Fitting a helical minibinder to ribosomal protein S19

A surface that mixes aliphatic side chains and tyrosines with exposed loop backbone sets a binder two chemical tasks. It has to shield nonpolar groups from water, and it has to do so without stranding polar groups that need hydrogen bonds. The site considered here, on ribosomal protein S19 from Blastocystis, was a surface of this kind, built from both helices and loops.

Target sequence: MKNNYYDLILYQNILQNKKNLKTFKRNTIILPEFVDKIIYIYNGMQFRKIKITNQMIGTKIGQYCPTRKICKHKKN

Starting minibinder, 88 residues: SEMEELLKDLLKVHGPRFLSYYRREIREGRASLRRMRAVFEFFENMYRENAEIVRNSPEIIRNFRRLRREYKKLVKELKKVEAARAHQ

The predicted pose of the binder on its target:
């Protein structure tokens, strides 16, 4: 579970202008090259589609894809 | 290695694009010091966390030093712009 600030495949795919930009790494920092790109972020169940805007630069991509966690009041 | 190639690409391509983006944002009054710093800290953390690779790659060292130098210029410029607006 050693998360880091990057997803190697994601950054490489963005450089190559590839389609199907997906990541499991919620701690990935959004770079200016990401702007106007559509990136799929895994929330624990499925990928959610997120379009990157200028205001998102410098933040972690996972902030825009909440996890599908068990309710804060399990069984209640 | 995959990490070495990523670090080279980050500093060679993404670094200059980061600088170009923020030069424009500062000029147009939309820059955020916090966001700009967070992105630079990402580059700096990648550089620091990979000391073994960095030590053996003059290209990585040179490009990071350039990135850091240019980043510091942008910080000074942004602070100057913000100070000027505060005195209007």
């Amino acid at each position: 579970m050693k998360n880091n600030y990057y997803d190697l495949i994601l950054y490489q795919n963005i450089l190559q202008n590839k389609k199907n930009l997906k990541t499991f790494k919620r701690n990935t920092i959004i770079l200016p090259e990401f702007v106007d790109k559509i990136i799929y972020i895994y929330n624990g169940m499925q990928f959610r589609k997120i379009k990157i805007t200028n205001q998102m630069i410098g933040t972690k991509i996972g902030q825009y894809c909440p996890t599908r966690k068990i309710c804060k009041h399990k069984k209640n | 290695s995959e990490m070495e190639e990523l670090l080279k690409d980050l500093l060679k391509v993404h670094g200059p694009r980061f600088l170009s983006y923020y030069r424009r944002e500062i000029r147009e009054g939309r820059a955020s010091l916090r966001r700009m710093r967070a992105v630079f800290e990402f580059f700096e953390n990648m550089y620091r966390e990979n000391a073994e690779i960095v030590r053996n790659s003059p290209e990585i060292i040179r490009n990071f030093r350039r990135l850091r130098r240019e980043y510091k210029k942008l910080v000074k410029e942004l602070k100057k712009v913000e100070a000027a607006r505060a005195h209007q």

The binder met the target with its first two helices. Each variant was made from the best design so far, called the parent, and was compared with it. All structures and effects described here were computed by a prediction model, not measured, and real binding may differ.

The first substitution, E49S, replaced a glutamate in the binder's second helix that had no steady contact with the target. The variant ranked better and became the parent. Ser49 made no steady contact either, although the binder's Met46 now reached target Leu8. The effect was presumably indirect, and the contacts did not reveal its cause.

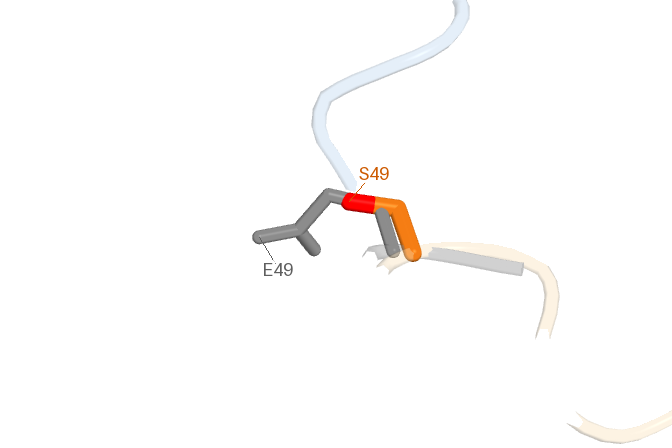
The E49S substitution, with no target residue near enough to draw; in the close-ups the old side chain is gray, the new one orange and target residues blue. Each close-up shows one of several predicted models, with close polar atoms joined by dashes; the discussion ignores those that don't recur across predictions.

Y21F removed the hydroxyl from a tyrosine in the first helix that lay against target Pro32 and Ile57. Predicted affinity was lower, and Tyr21 stayed. Phenylalanine kept those contacts and binder Asn45 gained one with target Tyr6, but binder Leu6 lost target Gln12, and binder Asp9 and Val13 lost target Leu15. The hydroxyl may have helped to seat the first helix, although no hydrogen bond from it to the target was seen.

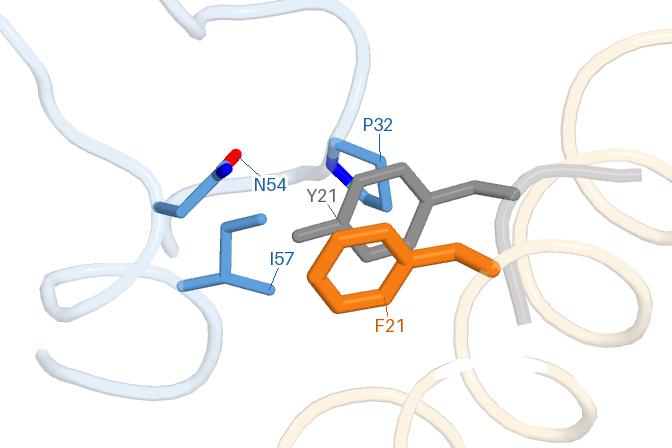
Y21F beside target Pro32, Asn54 and Ile57.

V39I added a methylene group to a valine in the second helix that only grazed the target loops around Leu31 and Gly58. The modelled interaction became stronger, and the substitution was carried forward. Ile39 rested on both Leu31 and Gly58. Nearby, binder Arg35 gained contact with target Thr59, while binder Ala38 lost Gly58. Since glycine has no side chain to offer, a partner must reach its backbone, and the longer isoleucine probably filled a gap that valine had left.

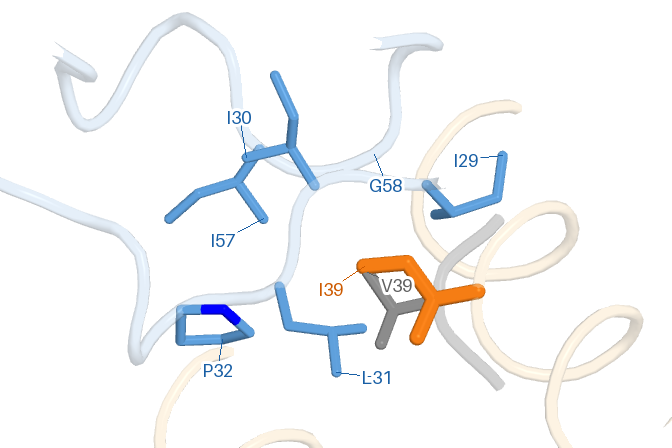
V39I among target Ile29, Ile30, Leu31, Pro32, Ile57 and Gly58.

In K12N/F42W, the binder's Lys12 had no steady partner, whereas Phe42, in the second helix, had touched target Tyr6, Tyr11 and Leu31. This variant ranked higher, and both substitutions entered the parent. Asn12 remained out of steady contact. Trp42 kept Tyr11 and exchanged the other partners for Ile29, and binder Leu7 came against target Leu8. The larger ring could have covered more nonpolar surface, but the gain could not be assigned to either substitution alone.

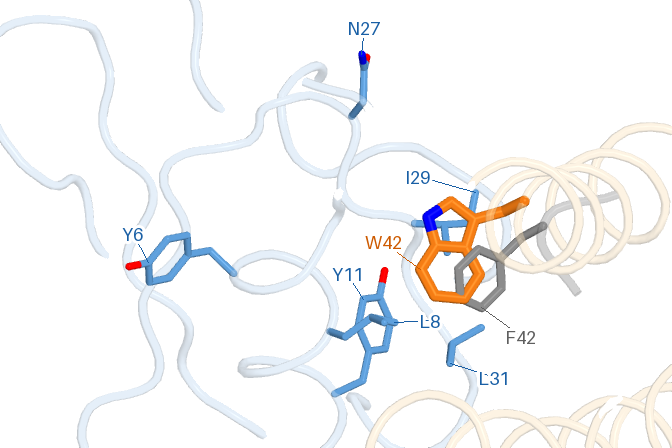
F42W with target Tyr6, Leu8, Tyr11, Asn27, Ile29 and Leu31.

H14I/M46H altered both helices. His14 had been hydrogen-bonded to the backbone of target Tyr11 and to Glu33, and had also leaned on Leu15 and Leu31; Met46 had touched target Asn4 and Leu8. The pair was predicted to be strongly deleterious and was discarded. Ile14 retained only a packing contact with Tyr11. His46 kept the methionine's partners, and both it and Trp42 formed hydrogen bonds to target Asp7. Isoleucine has no side-chain donor or acceptor, so the loss of the His14 network was a plausible cause, though His46 may have shared the blame.

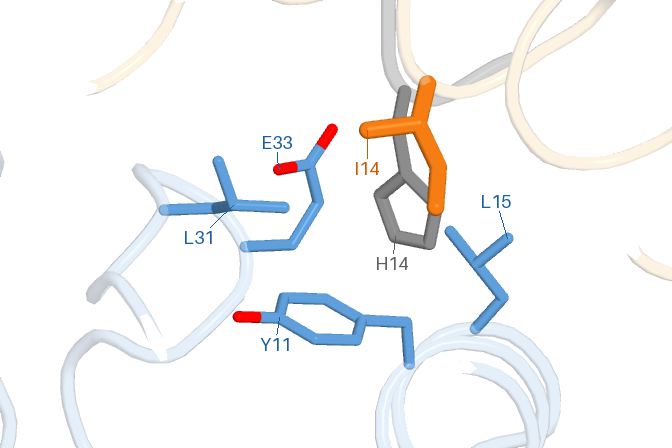
H14I next to target Tyr11, Leu15, Leu31 and Glu33.

M3K/W42K put lysines in place of binder Met3, which had contacted target Asn4, Tyr5 and Leu8, and Trp42, which had rested on Tyr11 and Ile29. The variant ranked far worse, and the parent was unchanged. The model could no longer place the binder reliably. Burying a charged amino group among nonpolar side chains is costly, which might explain the result, but the two lysines were not tested separately.

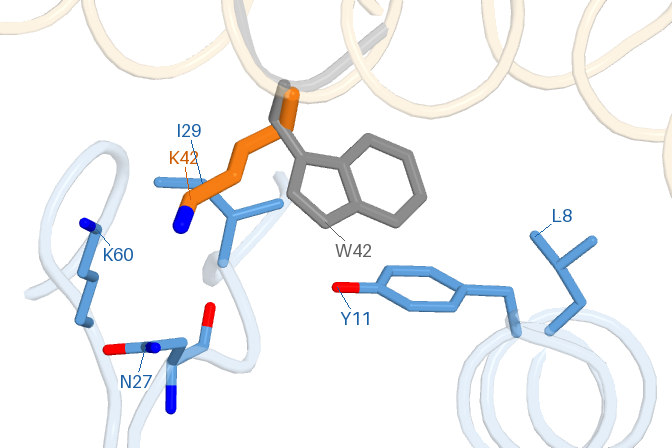
W42K, laid onto the parent's pose, with target Leu8, Tyr11, Asn27, Ile29 and Lys60.

L7V shortened a leucine in the first helix whose partner was target Leu8. Predicted affinity fell sharply, so Leu7 was kept. No trustworthy bound arrangement emerged. Valine has less reach than leucine, and its branch next to the backbone suits a helix less well. It may therefore have disturbed the binder's own packing as well as the interface.

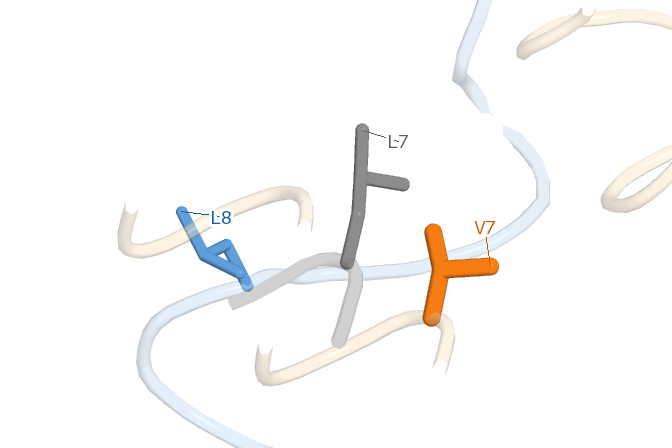
L7V opposite target Leu8.

I39V restored the original valine at a position where isoleucine now touched target Ile29, Leu31 and Gly58. The variant ranked much lower and was set aside. Its position on the target was too uncertain for contacts to be read. The direction of the effect agreed with the earlier V39I result, supporting the idea that the extra carbon filled useful space.

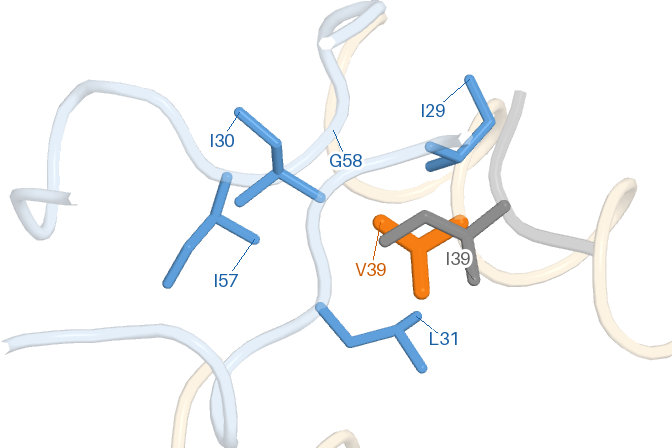
I39V with target Ile29, Ile30, Leu31, Ile57 and Gly58.

W42M exchanged the rigid indole that lay on target Tyr11 and Ile29 for a flexible thioether. The substitution was predicted to be beneficial and gave a new parent. Met42 held those partners and also reached Tyr5, Tyr6 and Leu31. Binder Asn45 settled against Tyr5 and Tyr6 and formed a hydrogen bond to the Tyr5 backbone, while binder Glu2, Met3 and Leu6 gave up their contacts with Tyr5. A pliable nonpolar chain apparently followed this uneven surface better than a broad, flat ring.

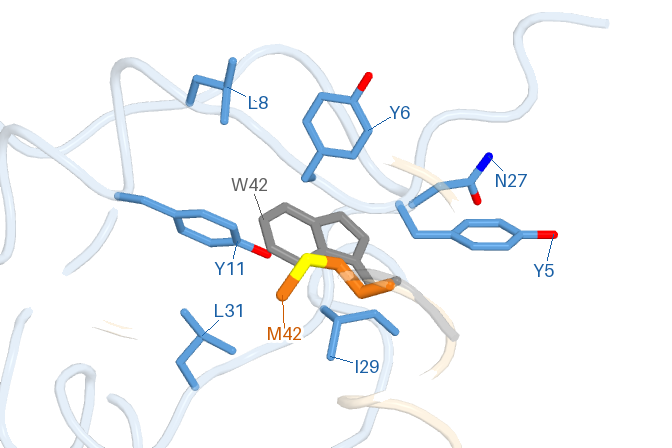
W42M amid target Tyr5, Tyr6, Leu8, Tyr11, Asn27, Ile29 and Leu31.

H14Y placed a different aromatic ring at the binder position that bonded to the target's Tyr11 backbone and Glu33. The ranking hardly moved, and histidine was retained. Tyr14 preserved the backbone hydrogen bond and the packing against Tyr11, Leu15, Leu31 and Glu33, but lacked the hydrogen bond to Glu33. Binder Met46 also regained target Leu8. This suggested that the Glu33 bond was dispensable when a polar ring maintained the other interactions.

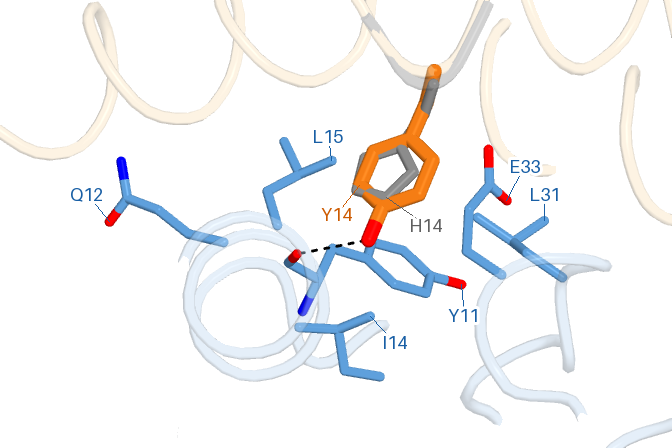
H14Y with target Tyr11, Gln12, Ile14, Leu15, Leu31 and Glu33.

N45H replaced the asparagine in the second helix that touched target Tyr5 and Tyr6 and bonded to the Tyr5 backbone. The modelled interaction became much weaker, and the variant was dropped. His45 touched only Tyr5 and made no hydrogen bond to it. Elsewhere, binder Leu7 lost target Leu8, Met42 lost target Ile29, and Asn50 lost its hydrogen bond to target Tyr6. The rigid imidazole may have fitted poorly beside this loop and displaced its neighbors.

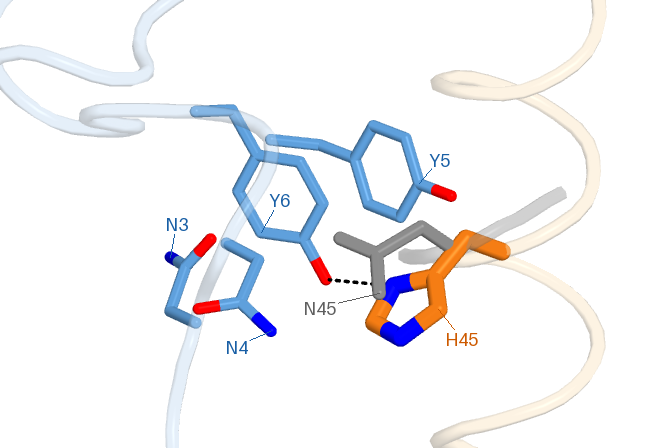
N45H beside target Asn3, Asn4, Tyr5 and Tyr6.

R35F/A38M made part of the second helix more hydrophobic. Arg35 had donated hydrogen bonds to the backbone of target Gln55 and Ile57 and had touched Gly58, while Ala38 had just brushed Ile29 and Gly58. The variant ranked far below the parent and was not kept. No dependable complex was predicted. Phenylalanine cannot satisfy backbone carbonyls as a guanidinium group can, and methionine may have crowded the loop; either change or both could have been responsible.

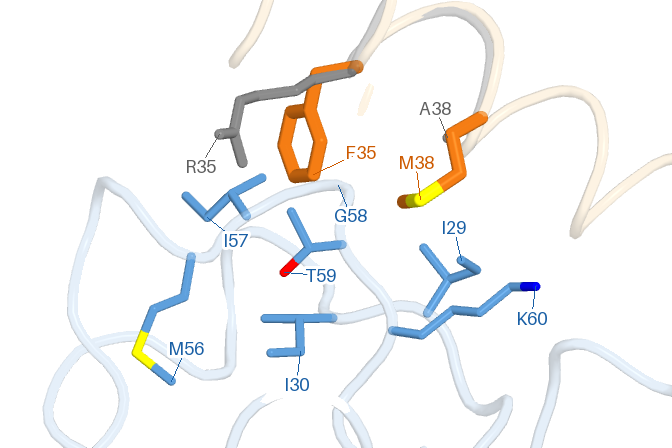
R35F/A38M, laid onto the parent's pose, near target Ile29, Ile30 and the stretch from Met56 to Lys60.

N45L substituted a nonpolar side chain of similar shape for the asparagine that lay against target Tyr5 and Tyr6. It was predicted to be neutral, leaving Asn45 in the parent. Leu45 touched Tyr6 and gave up the bond to the Tyr5 backbone. Binder Leu7 and Met42 again lost contacts, while Asp9 gained target Leu15 and Met46 gained target Leu8. That backbone bond thus seemed insufficient to explain the histidine result. Shape or contact with Tyr6, which asparagine and leucine shared, may have mattered more.

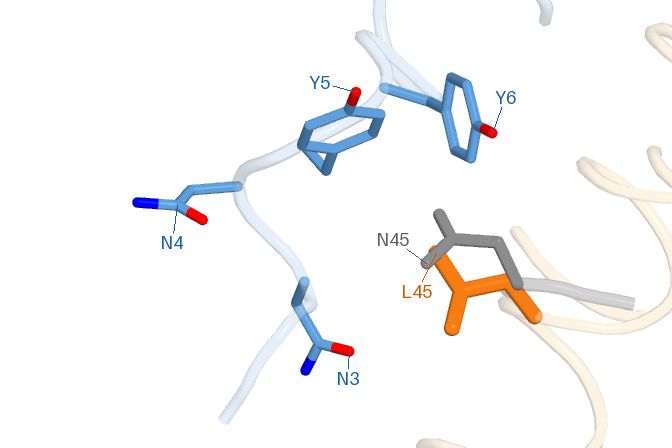
N45L near target Asn3, Asn4, Tyr5 and Tyr6.

M46L changed the adjacent methionine, whose partner in the parent was target Tyr6. Predicted affinity was essentially unchanged, and Met46 remained. Leu46 touched both Tyr6 and Leu8, but binder Leu7 lost its own contact with Leu8. Binder Asn45 moved its hydrogen bond from the Tyr5 backbone to Tyr6. These gains and losses probably offset one another.

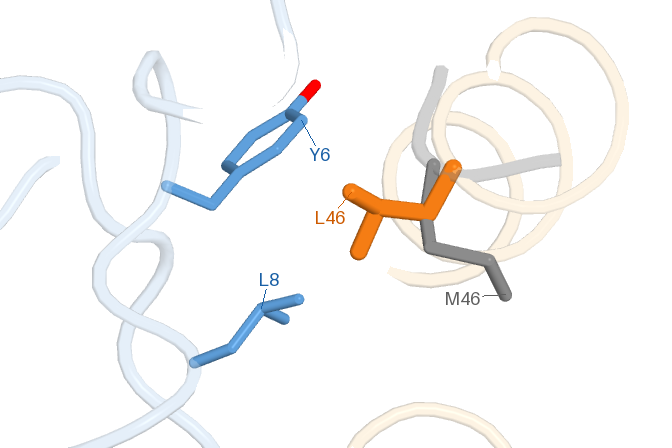
M46L with target Tyr6 and Leu8.

D9N removed the charge from an aspartate in the first helix that only skimmed target Gln12. The variant ranked about level with the parent and did not replace it. Asn9 did form a hydrogen bond to Gln12. At the rim of an interface, such a bond often just replaces bonds to water, which may be why it brought no evident gain.

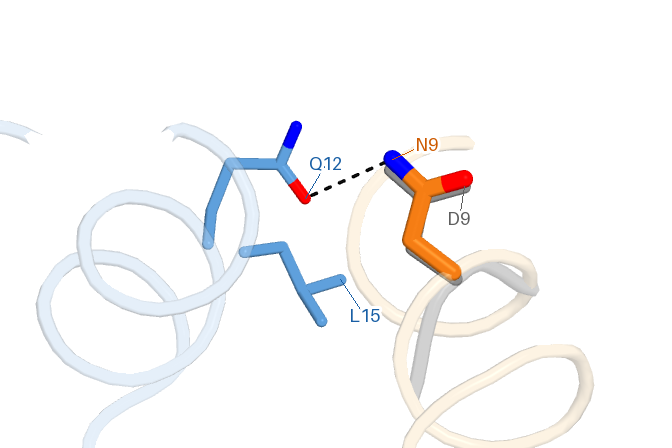
D9N near target Gln12 and Leu15.

L10R/I39V changed binder Leu10, which had rested on target Leu8 and Tyr11, together with Ile39, which had contacted Ile29, Leu31 and Gly58. The variant ranked worse, and neither substitution was adopted. Arg10 kept the leucine's partners and added Gln12, but Val39 made only marginal contact, and binder Arg35 lost its bond to the target's Ile57 backbone. Valine had already fared worse than isoleucine here, so it was the likelier cause, and the effect of the arginine remained unknown.

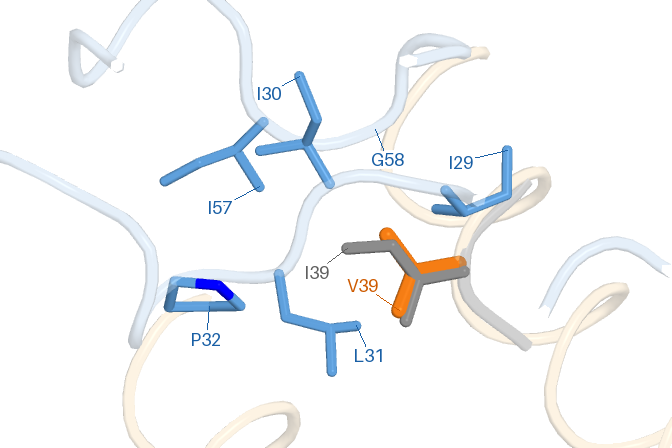
I39V from the double variant, with target Ile29, Ile30, Leu31, Pro32, Ile57 and Gly58.

D9S put a small hydroxyl-bearing side chain in place of the aspartate that lay at the edge of contact with target Gln12. The modelled interaction was neither clearly stronger nor weaker, and Asp9 stayed. Like asparagine, serine formed a hydrogen bond to Gln12, again suggesting that this bond was worth little.

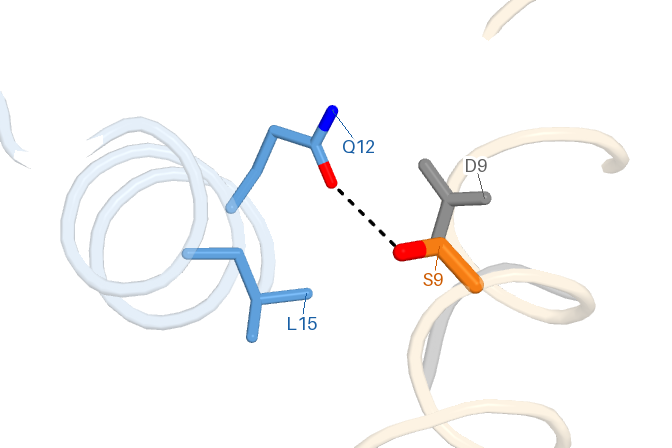
D9S near target Gln12 and Leu15.

The best design overall was the parent established by W42M. It differed from the starting binder by K12N/V39I/F42M/E49S, ranked far better, and had a confidently predicted interface.

Final sequence: SEMEELLKDLLNVHGPRFLSYYRREIREGRASLRRMRAIFEMFENMYRSNAEIVRNSPEIIRNFRRLRREYKKLVKELKKVEAARAHQ

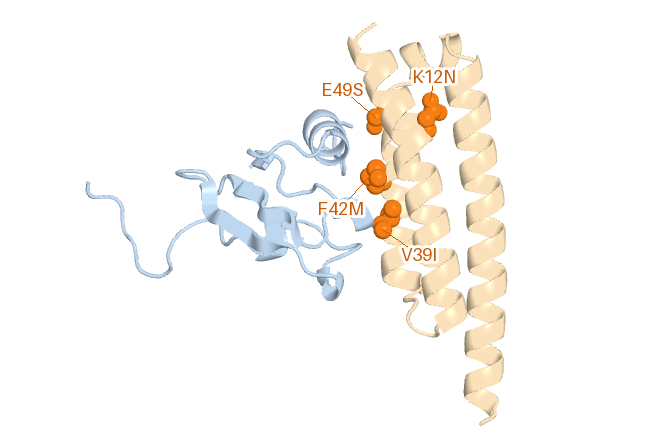
The final complex, with the target in pale blue, the binder in pale orange and the side chains that differ from the start as orange spheres.

For this target, the predictions favored a closely fitted nonpolar center on the binder's second helix. Isoleucine at position 39 reached target Ile29, Leu31 and Gly58, and flexible methionine at 42 spanned Tyr5, Tyr6, Tyr11, Ile29 and Leu31. On the first helix, Leu6, Leu7 and Leu10 covered target Leu8, and Tyr21 was preferred to phenylalanine against target Pro32 and Ile57. The favored designs also answered exposed target backbone with hydrogen bond donors: histidine or tyrosine at 14 for Tyr11, and arginine at 35 for Gln55 and Ile57.

There was latitude for aspartate, asparagine or serine at binder position 9, asparagine or leucine at 45, and methionine or leucine at 46, while serine was preferred to glutamate at 49. The predictions argued against valine at 7 or 39 and histidine at 45. On the less certain evidence of paired substitutions, they also disfavored lysines at 3 and 42, and the replacement of the donors at 14 and 35 with purely nonpolar side chains.